# Reading the interface of a minibinder against a DUF4274 domain-containing protein

The target, a DUF4274 domain-containing protein from Flavobacteriales: MEESQIIELANKKIIDFAESQNPKVWHQMTMDWNWDSEYNFLDWLINNPKTDRATILMIYWKSSPSHGFKNKILLEERYTNNFYNNQNIYFNPKDDEGDDWTEYNKDGAFEIPKIMFTLLEGEHIEYPNGYIEGIPEKLFYEIEELYE

The starting binder, 93 residues long: MTEEEVGGYRKRTYIVLVNRKHAALVEVWENEDEVTMIVRVVPKKQAQRVKYQKLLGLFTIPLSDEEMAAYRRNPFREVRRIAELSVAEVEAR

Structure prediction before any mutation:
């Protein structure tokens, strides 16, 4: 199987799982996600109006916005203009499990709108168990086997 | 993963998030005859947004024939296995 076909099948498996879950689980998958990943899960979240605003804010900050990234402007516009319908989850860009993402973004050439610095109140979501790089352990190994 | 050719070798670079504390940055240097993995163990939070600031361990691992065969069958799995062993070594210190 060609690598592009493997990635397409993996994407379908991951998205099928996500569609069977809820925005809280999507947030947990994002907490553990590997940004080096070739999969489209984060893009799917960005394009889904049901994704919690805290999850979007986390994606934004973990993507190194002061250095620029593909969806930076799209995320800022959608976040500011109420594209995302849920705001139930806590996220503080200055303290995410001890990371201050704002500190890591002081040396880039790209501006960050003030709204992106405001913490979001809500439920504090626990770091997921039984996931590997944001993918449920069983599913992770199924996908790994596709690479021969 | 990123890929380039350097001096007759194919160089691939992987980031593996091994556990909540540690990640491994794995450079794989390969040609027809050999595969060597250079593994840098770093704090997980430094692995993906900025060049790592703390090098917790550095391992240069020429693969055995058996390991090379495993790598060629499934590079993703073998890279993860080596990353996990390297992180375990750092954590045992």
């Amino acid at each position: 199987m060609e690598e592009s076909q493997i990635i397409e099948l993996a994407n379908k498996k991951i998205i099928d799982f996500a569609e069977s879950q809820n925005p809280k689980v999507w947030h947990q998958m994002t907490m553990d996600w590997n940004w080096d990943s070739e999969y489209n899960f984060l893009d799917w979240l960005i394009n889904n109006p049901k994704t919690d605003r805290a999850t979007i804010l986390m994606i934004y900050w973990k993507s190194s916005p002061s250095h620029g990234f593909k969806n930076k402007i799209l995320l800022e516009e959608r976040y500011t203009n109420n594209f995302y319908n849920n705001q139930n989850i806590y996220f503080n860009p200055k303290d995410d499990e001890g990371d201050d993402w704002t500190e890591y973004n002081k040396d880039g050439a790209f501006e960050i709108p003030k709204i992106m610095f405001t913490l979001l109140e809500g439920e504090h979501i626990e770091y997921p168990n039984g996931y590997i790089e944001g993918i449920p352990e069983k599913l992770f190994y199924e996908i790994e086997e596709l690479y021969e | 993963m990123t890929e380039e050719e350097v001096g007759g070798y194919r160089k691939r670079t992987y980031i593996v998030l091994v556990n909540r504390k540690h990640a491994a940055l794995v450079e794989v240097w390969e040609n027809e005859d050999e595969v060597t993995m250079i593994v840098r163990v770093v704090p997980k939070k430094q692995a993906q947004r900025v060049k790592y600031q703390k090098l917790l361990g550095l391992f240069t691992i020429p693969l055995s024939d058996e390991e090379m065969a495993a790598y060629r069958r499934n590079p993703f799995r073998e890279v993860r296995r080596i990353a996990e062993l390297s992180v375990a070594e750092v954590e045992a210190r």

All structures and binding effects described here are computed, not measured.

The site on the target is rich in acidic residues, including D36, E97, D99, E133, E144 and E145, with aromatics such as W35, W101, Y104 and Y147 among them. The binder meets it with its N-terminus, its second strand, several loops and its second helix. Each variant is made from, and compared with, the working design, meaning the best so far. Mutated positions always belong to the binder.

## 1. M to G at position 1, Y to L at position 14

The predicted effect of this pair on binding is favorable. At the N-terminus, G1 keeps the backbone hydrogen bond that M1 makes to target D36 and adds another to that residue's backbone. Position 14, on the second strand, only grazes D36 with either side chain. Glycine's flexibility may let the terminus settle closer, although neither mutation is tested alone. Both enter the working design.

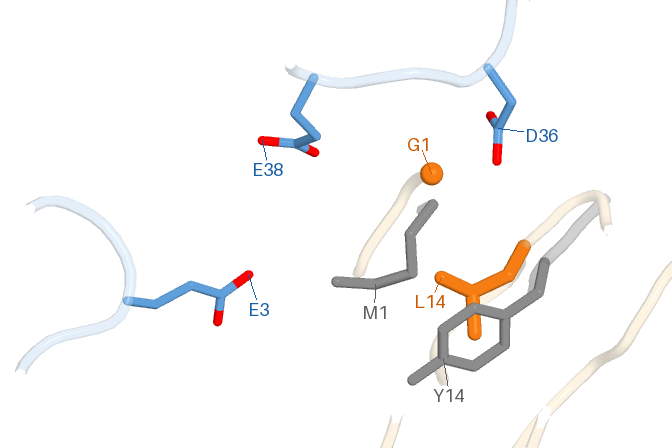
M to G at position 1 and Y to L at position 14, with old side chains in gray, new in orange, and target E3, D36 and E38 in blue. In every panel, a dashed line is a polar contact in that particular model; the text goes by what most predictions agree on, which may be fewer bonds.

## 2. Q to K at position 48, Y to F at position 52

In this model, these loop mutations appear to leave the binder worse at binding. K48 still lies against target W35 but lacks glutamine's hydrogen bond to N34, and F52 loses tyrosine's contact with target Y104. Elsewhere, binder K51 loses its salt bridge to target D107, while binder R12 gains one to E3. Either the amide or the hydroxyl could be helping to seat the loop. Neither mutation is kept.

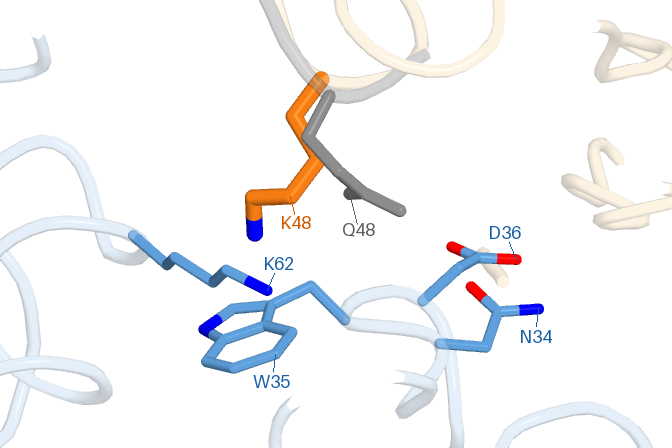
Q to K at position 48, with target N34, W35, D36 and K62.

## 3. K to H at position 45

Introduce this mutation and you get a large decline in predicted binding. In its loop, K45 forms a salt bridge with target D99 and a hydrogen bond to the backbone of E97. H45 rests against target D99 and Y104 but makes neither bond, probably because histidine is shorter and mostly uncharged. Lysine stays.

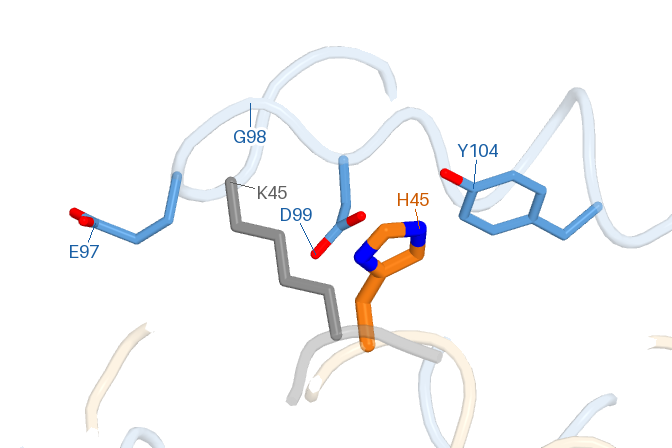
K to H at position 45, with target E97, G98, D99 and Y104.

## 4. V to L at position 16, R to V at position 49

This variant is predicted to bind about as well as the working design. Strand position 16 remains at the fringe of the interface. In the loop, R49 lies against target W101 and Y104, whereas the smaller valine reaches only Y104. Arginine makes no salt bridge here, so its charge may contribute little. The working design is unchanged.

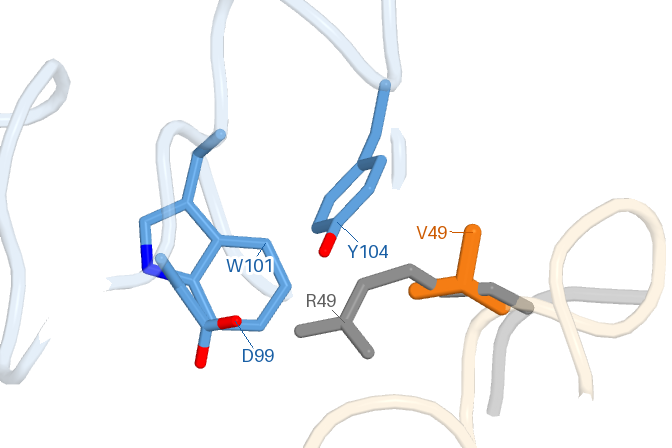
R to V at position 49, with target D99, W101 and Y104.

## 5. R to M at position 20, F to M at position 76

When these mutations are introduced, modelled binding declines sharply. Loop residue M20 preserves arginine's contact with target Y127 but cannot replace its salt bridge to E97. On the second helix, M76 keeps phenylalanine's contact with target Y147 and also touches E144. The lost charge pair is a plausible cause, though losing the ring may matter too. Both are set aside.

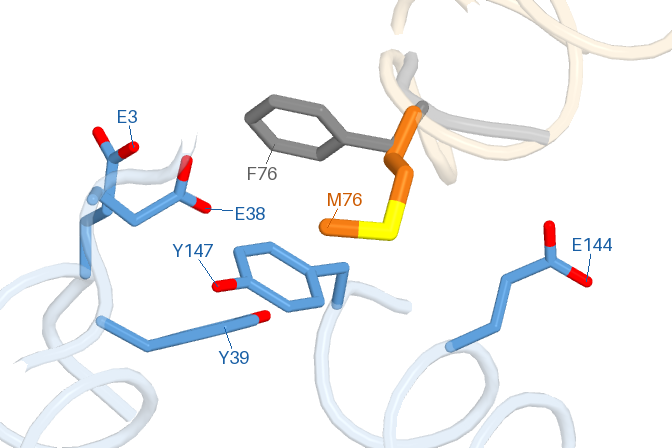
F to M at position 76, with target E3, E38, Y39, E144 and Y147.

## 6. R to Y at position 77

Predicted affinity with this mutation: much worse. From the second helix, R77 forms salt bridges with target E144, E145 and E148. With tyrosine, the binder can no longer be placed reliably, so there are no new contacts to interpret. A neutral ring is presumably a poor partner for clustered carboxylates. Arginine stays.

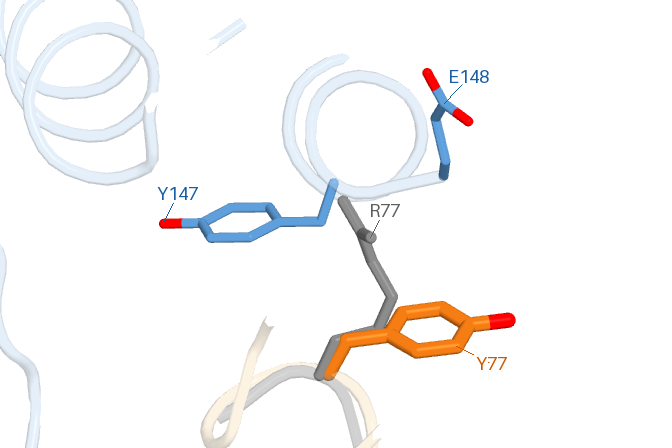
R to Y at position 77, with the old binder overlaid on the new pose and target Y147 and E148 drawn.

## 7. R to H at position 20, R to Y at position 77

The computed verdict on this pair is strongly unfavorable. It removes the arginines that pair with target E97 and with the acidic cluster around E144, and the binder's placement is again uncertain. Tyrosine at 77 does that by itself, so the result says little about histidine at 20. Neither is kept.

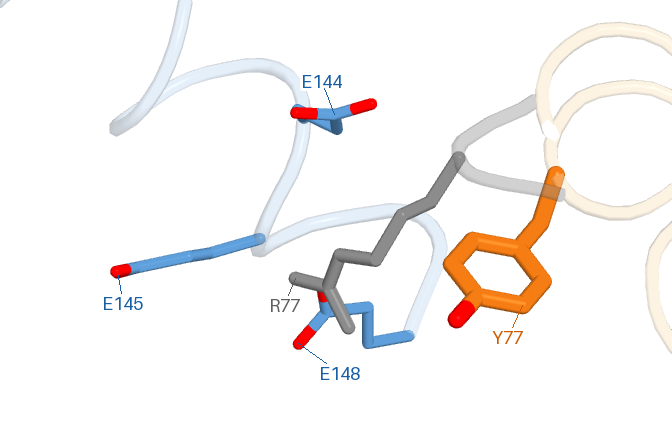
R to Y at position 77, with target E144, E145 and E148.

## 8. R to V at position 20, Q to I at position 48

In the model, these mutations appear to weaken binding. V20 gives up both the salt bridge to target E97 and the contact with Y127. I48 leaves glutamine's partners, target N34 and W35, to lie against K62 and W101. The new packing apparently fails to repay what is lost, but the cost cannot be divided between the positions. The working design stands.

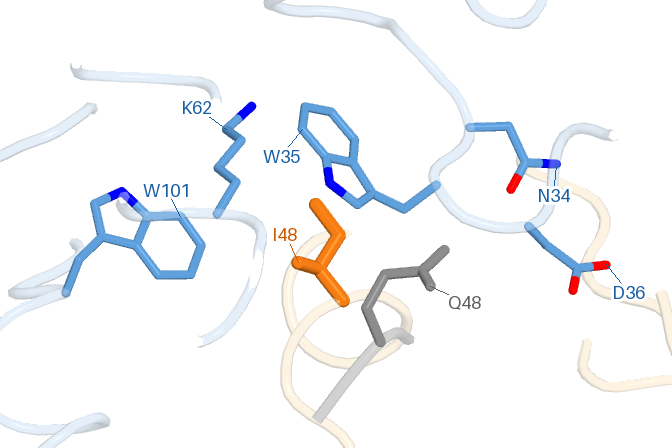
Q to I at position 48, with target N34, W35, D36, K62 and W101.

## 9. L to G at position 17

Make this mutation and you get essentially no shift in predicted binding. Leucine's packing against target N34 and E133 disappears, but the backbone hydrogen bond to E133 survives, and a few contacts elsewhere come and go. This strand position seems to work mainly through its main chain, which even glycine supplies. With no gain, leucine stays.

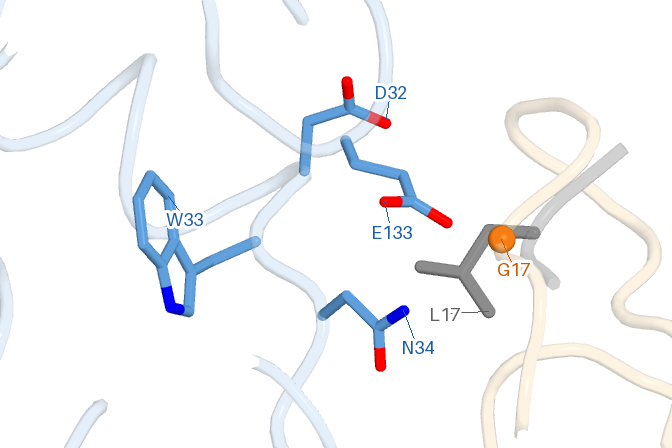
L to G at position 17, with target D32, W33, N34 and E133.

## 10. R to H at position 12

This variant is predicted to be a worse binder than the working design. R12, on the second strand, only brushes target E3, and H12 makes no lasting contact. Binder Y52 also loses touch with target Y104. Longer-range attraction to an acidic target may matter, but the contacts do not clearly explain the result. Arginine is retained.

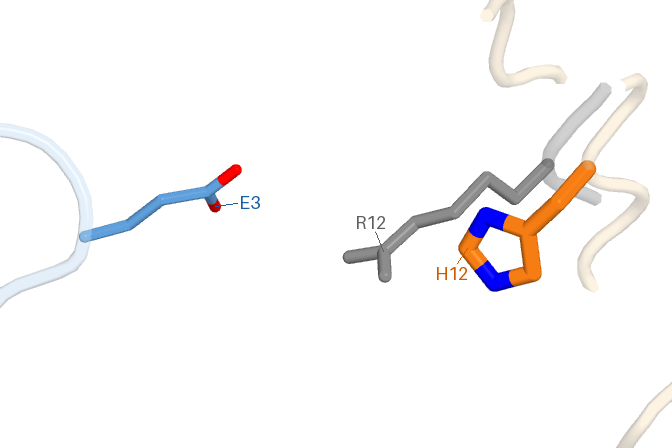
R to H at position 12, with target E3.

## 11. I to Y at position 15, R to Y at position 73

When both tyrosines are introduced, predicted binding falls steeply. I15 hydrogen-bonds through its backbone to target N34 and D36 and rests against D36, while R73, on the first helix, only skims target Y147 and E148. The variant has no dependable placement. A bulky ring at 15 might push the strand off its partners, but the charge lost at 73 could also contribute. Both are dropped.

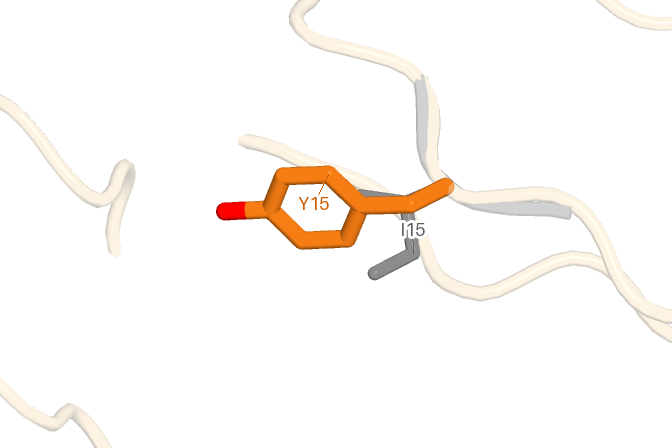
I to Y at position 15, with the old binder overlaid on the new pose and no target residue near enough to draw.

## 12. F to Y at position 76

Expected affinity with this mutation: about the same. The ring still lies against target Y147, and the new hydroxyl hydrogen-bonds to E3. Meanwhile, binder R77 loses its salt bridge to target E145, and binder K45 its bond to the E97 backbone, so gains and losses may cancel. Phenylalanine stays.

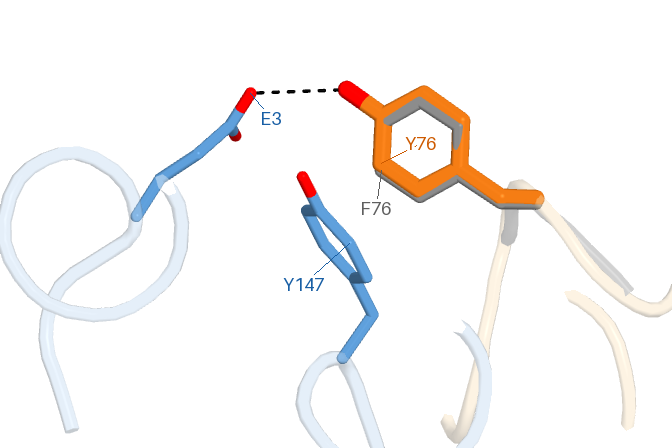
F to Y at position 76, with target E3 and Y147.

## 13. R to F at position 49

The prediction for this mutation is favorable. F49 keeps arginine's contacts with target W101 and Y104 and adds K62 and S64. Its neighbors engage too: binder K45 meets target W101, Q46 meets Y104, and Q48 hydrogen-bonds to the K62 backbone, although binder K44 loses its salt bridge to D32.

A broad, flat ring probably suits this aromatic patch. Valine brings no gain in variant 4, albeit alongside another mutation, which suggests that size and shape matter beyond being nonpolar. F49 joins the working design.

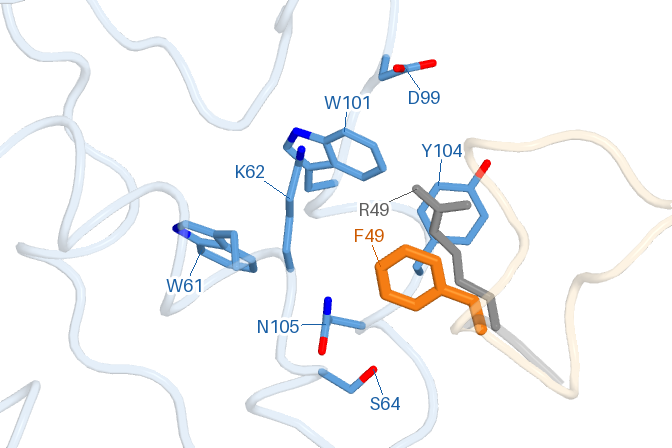
R to F at position 49, with target residues including K62, S64, W101 and Y104.

## 14. I to S at position 15, K to N at position 51

In this model, the pair appears to leave binding no better or worse. S15 preserves the backbone bonds to target N34 and D36, as well as the packing on D36. In the loop, N51 gives up lysine's salt bridge to target D107 and only grazes H67 and D107. Neither that bridge nor isoleucine's bulk seems essential. The mutations are not carried forward.

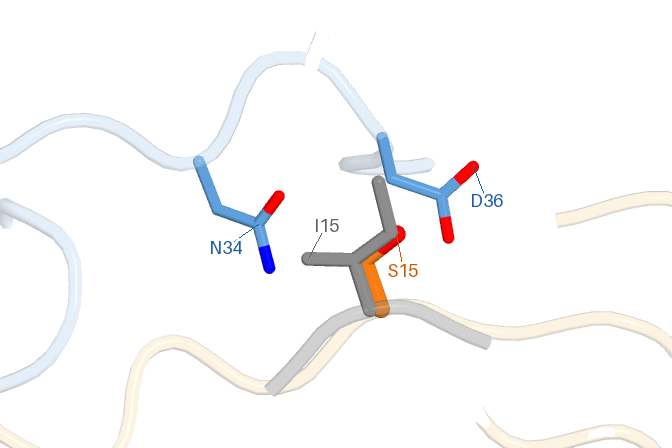
I to S at position 15, with target N34 and D36.

## 15. R to V at position 80

Introduce this valine and you get a large drop in computed binding. R80, on the second helix, forms a salt bridge with target E133 and lies against F140. With valine, the model finds no trustworthy arrangement of the complex. The likely reason is that valine has neither the charge nor the reach for these two jobs. Arginine stays.

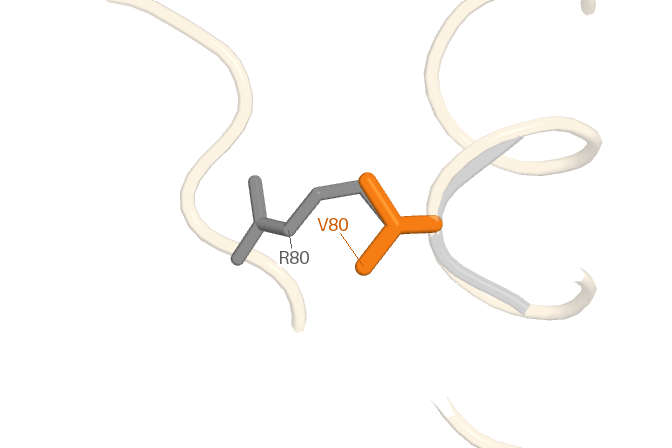
R to V at position 80, with the old binder overlaid on the new pose and no target residue within drawing range.

## 16. L to F at position 17, R to I at position 80

This variant is predicted to bind far worse than the working design. Both original residues contact target E133, and without them the binding geometry is uncertain. Given variant 15, losing R80 could be enough to explain this, leaving the effect of F17 unknown. Neither is kept.

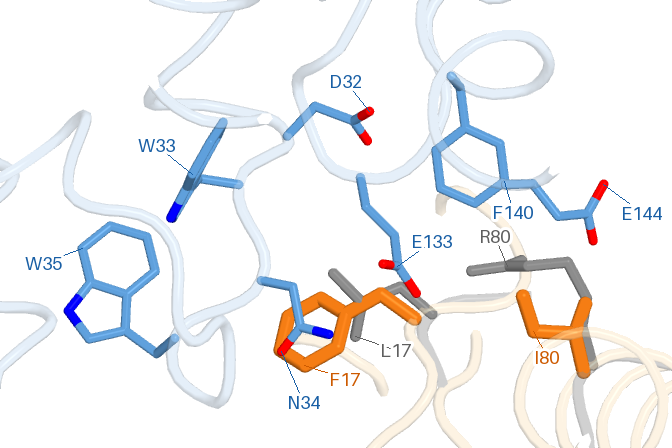
L to F at position 17 and R to I at position 80, with target residues including N34, E133 and F140.

## The final design and what the target wants

The best design carries M to G at position 1, Y to L at position 14 and R to F at position 49. It is predicted to bind far better than the start, with a confidently modelled interface.

Its sequence: GTEEEVGGYRKRTLIVLVNRKHAALVEVWENEDEVTMIVRVVPKKQAQFVKYQKLLGLFTIPLSDEEMAAYRRNPFREVRRIAELSVAEVEAR

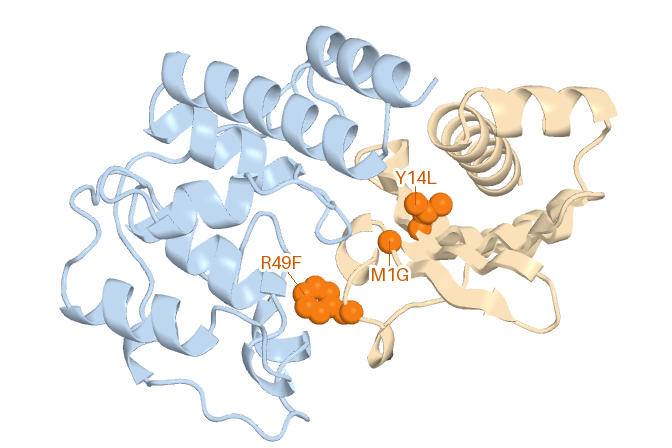
The final complex, with the target in pale blue, the binder in pale orange and side chains that differ from the start as orange spheres.

The predictions favor long, positive binder side chains facing the target's acids: K45 at D99, R77 at the cluster around E144, and R80 at E133. Binder R20, opposite E97, probably belongs with them, although it is never mutated alone. Against target W101 and Y104, they prefer phenylalanine at position 49 to arginine.

Binder positions 15 and 17 appear to contribute mostly backbone hydrogen bonds and tolerate small residues. G1 and L14 are favored as a pair, and position 76 accepts phenylalanine or tyrosine against target Y147.

The predictions argue against putting neutral residues at binder positions 45, 77 and 80, or histidine at 12. With less certainty, since the evidence comes from paired mutations, they also discourage a bulky ring at 15 and the replacement of Q48 or Y52.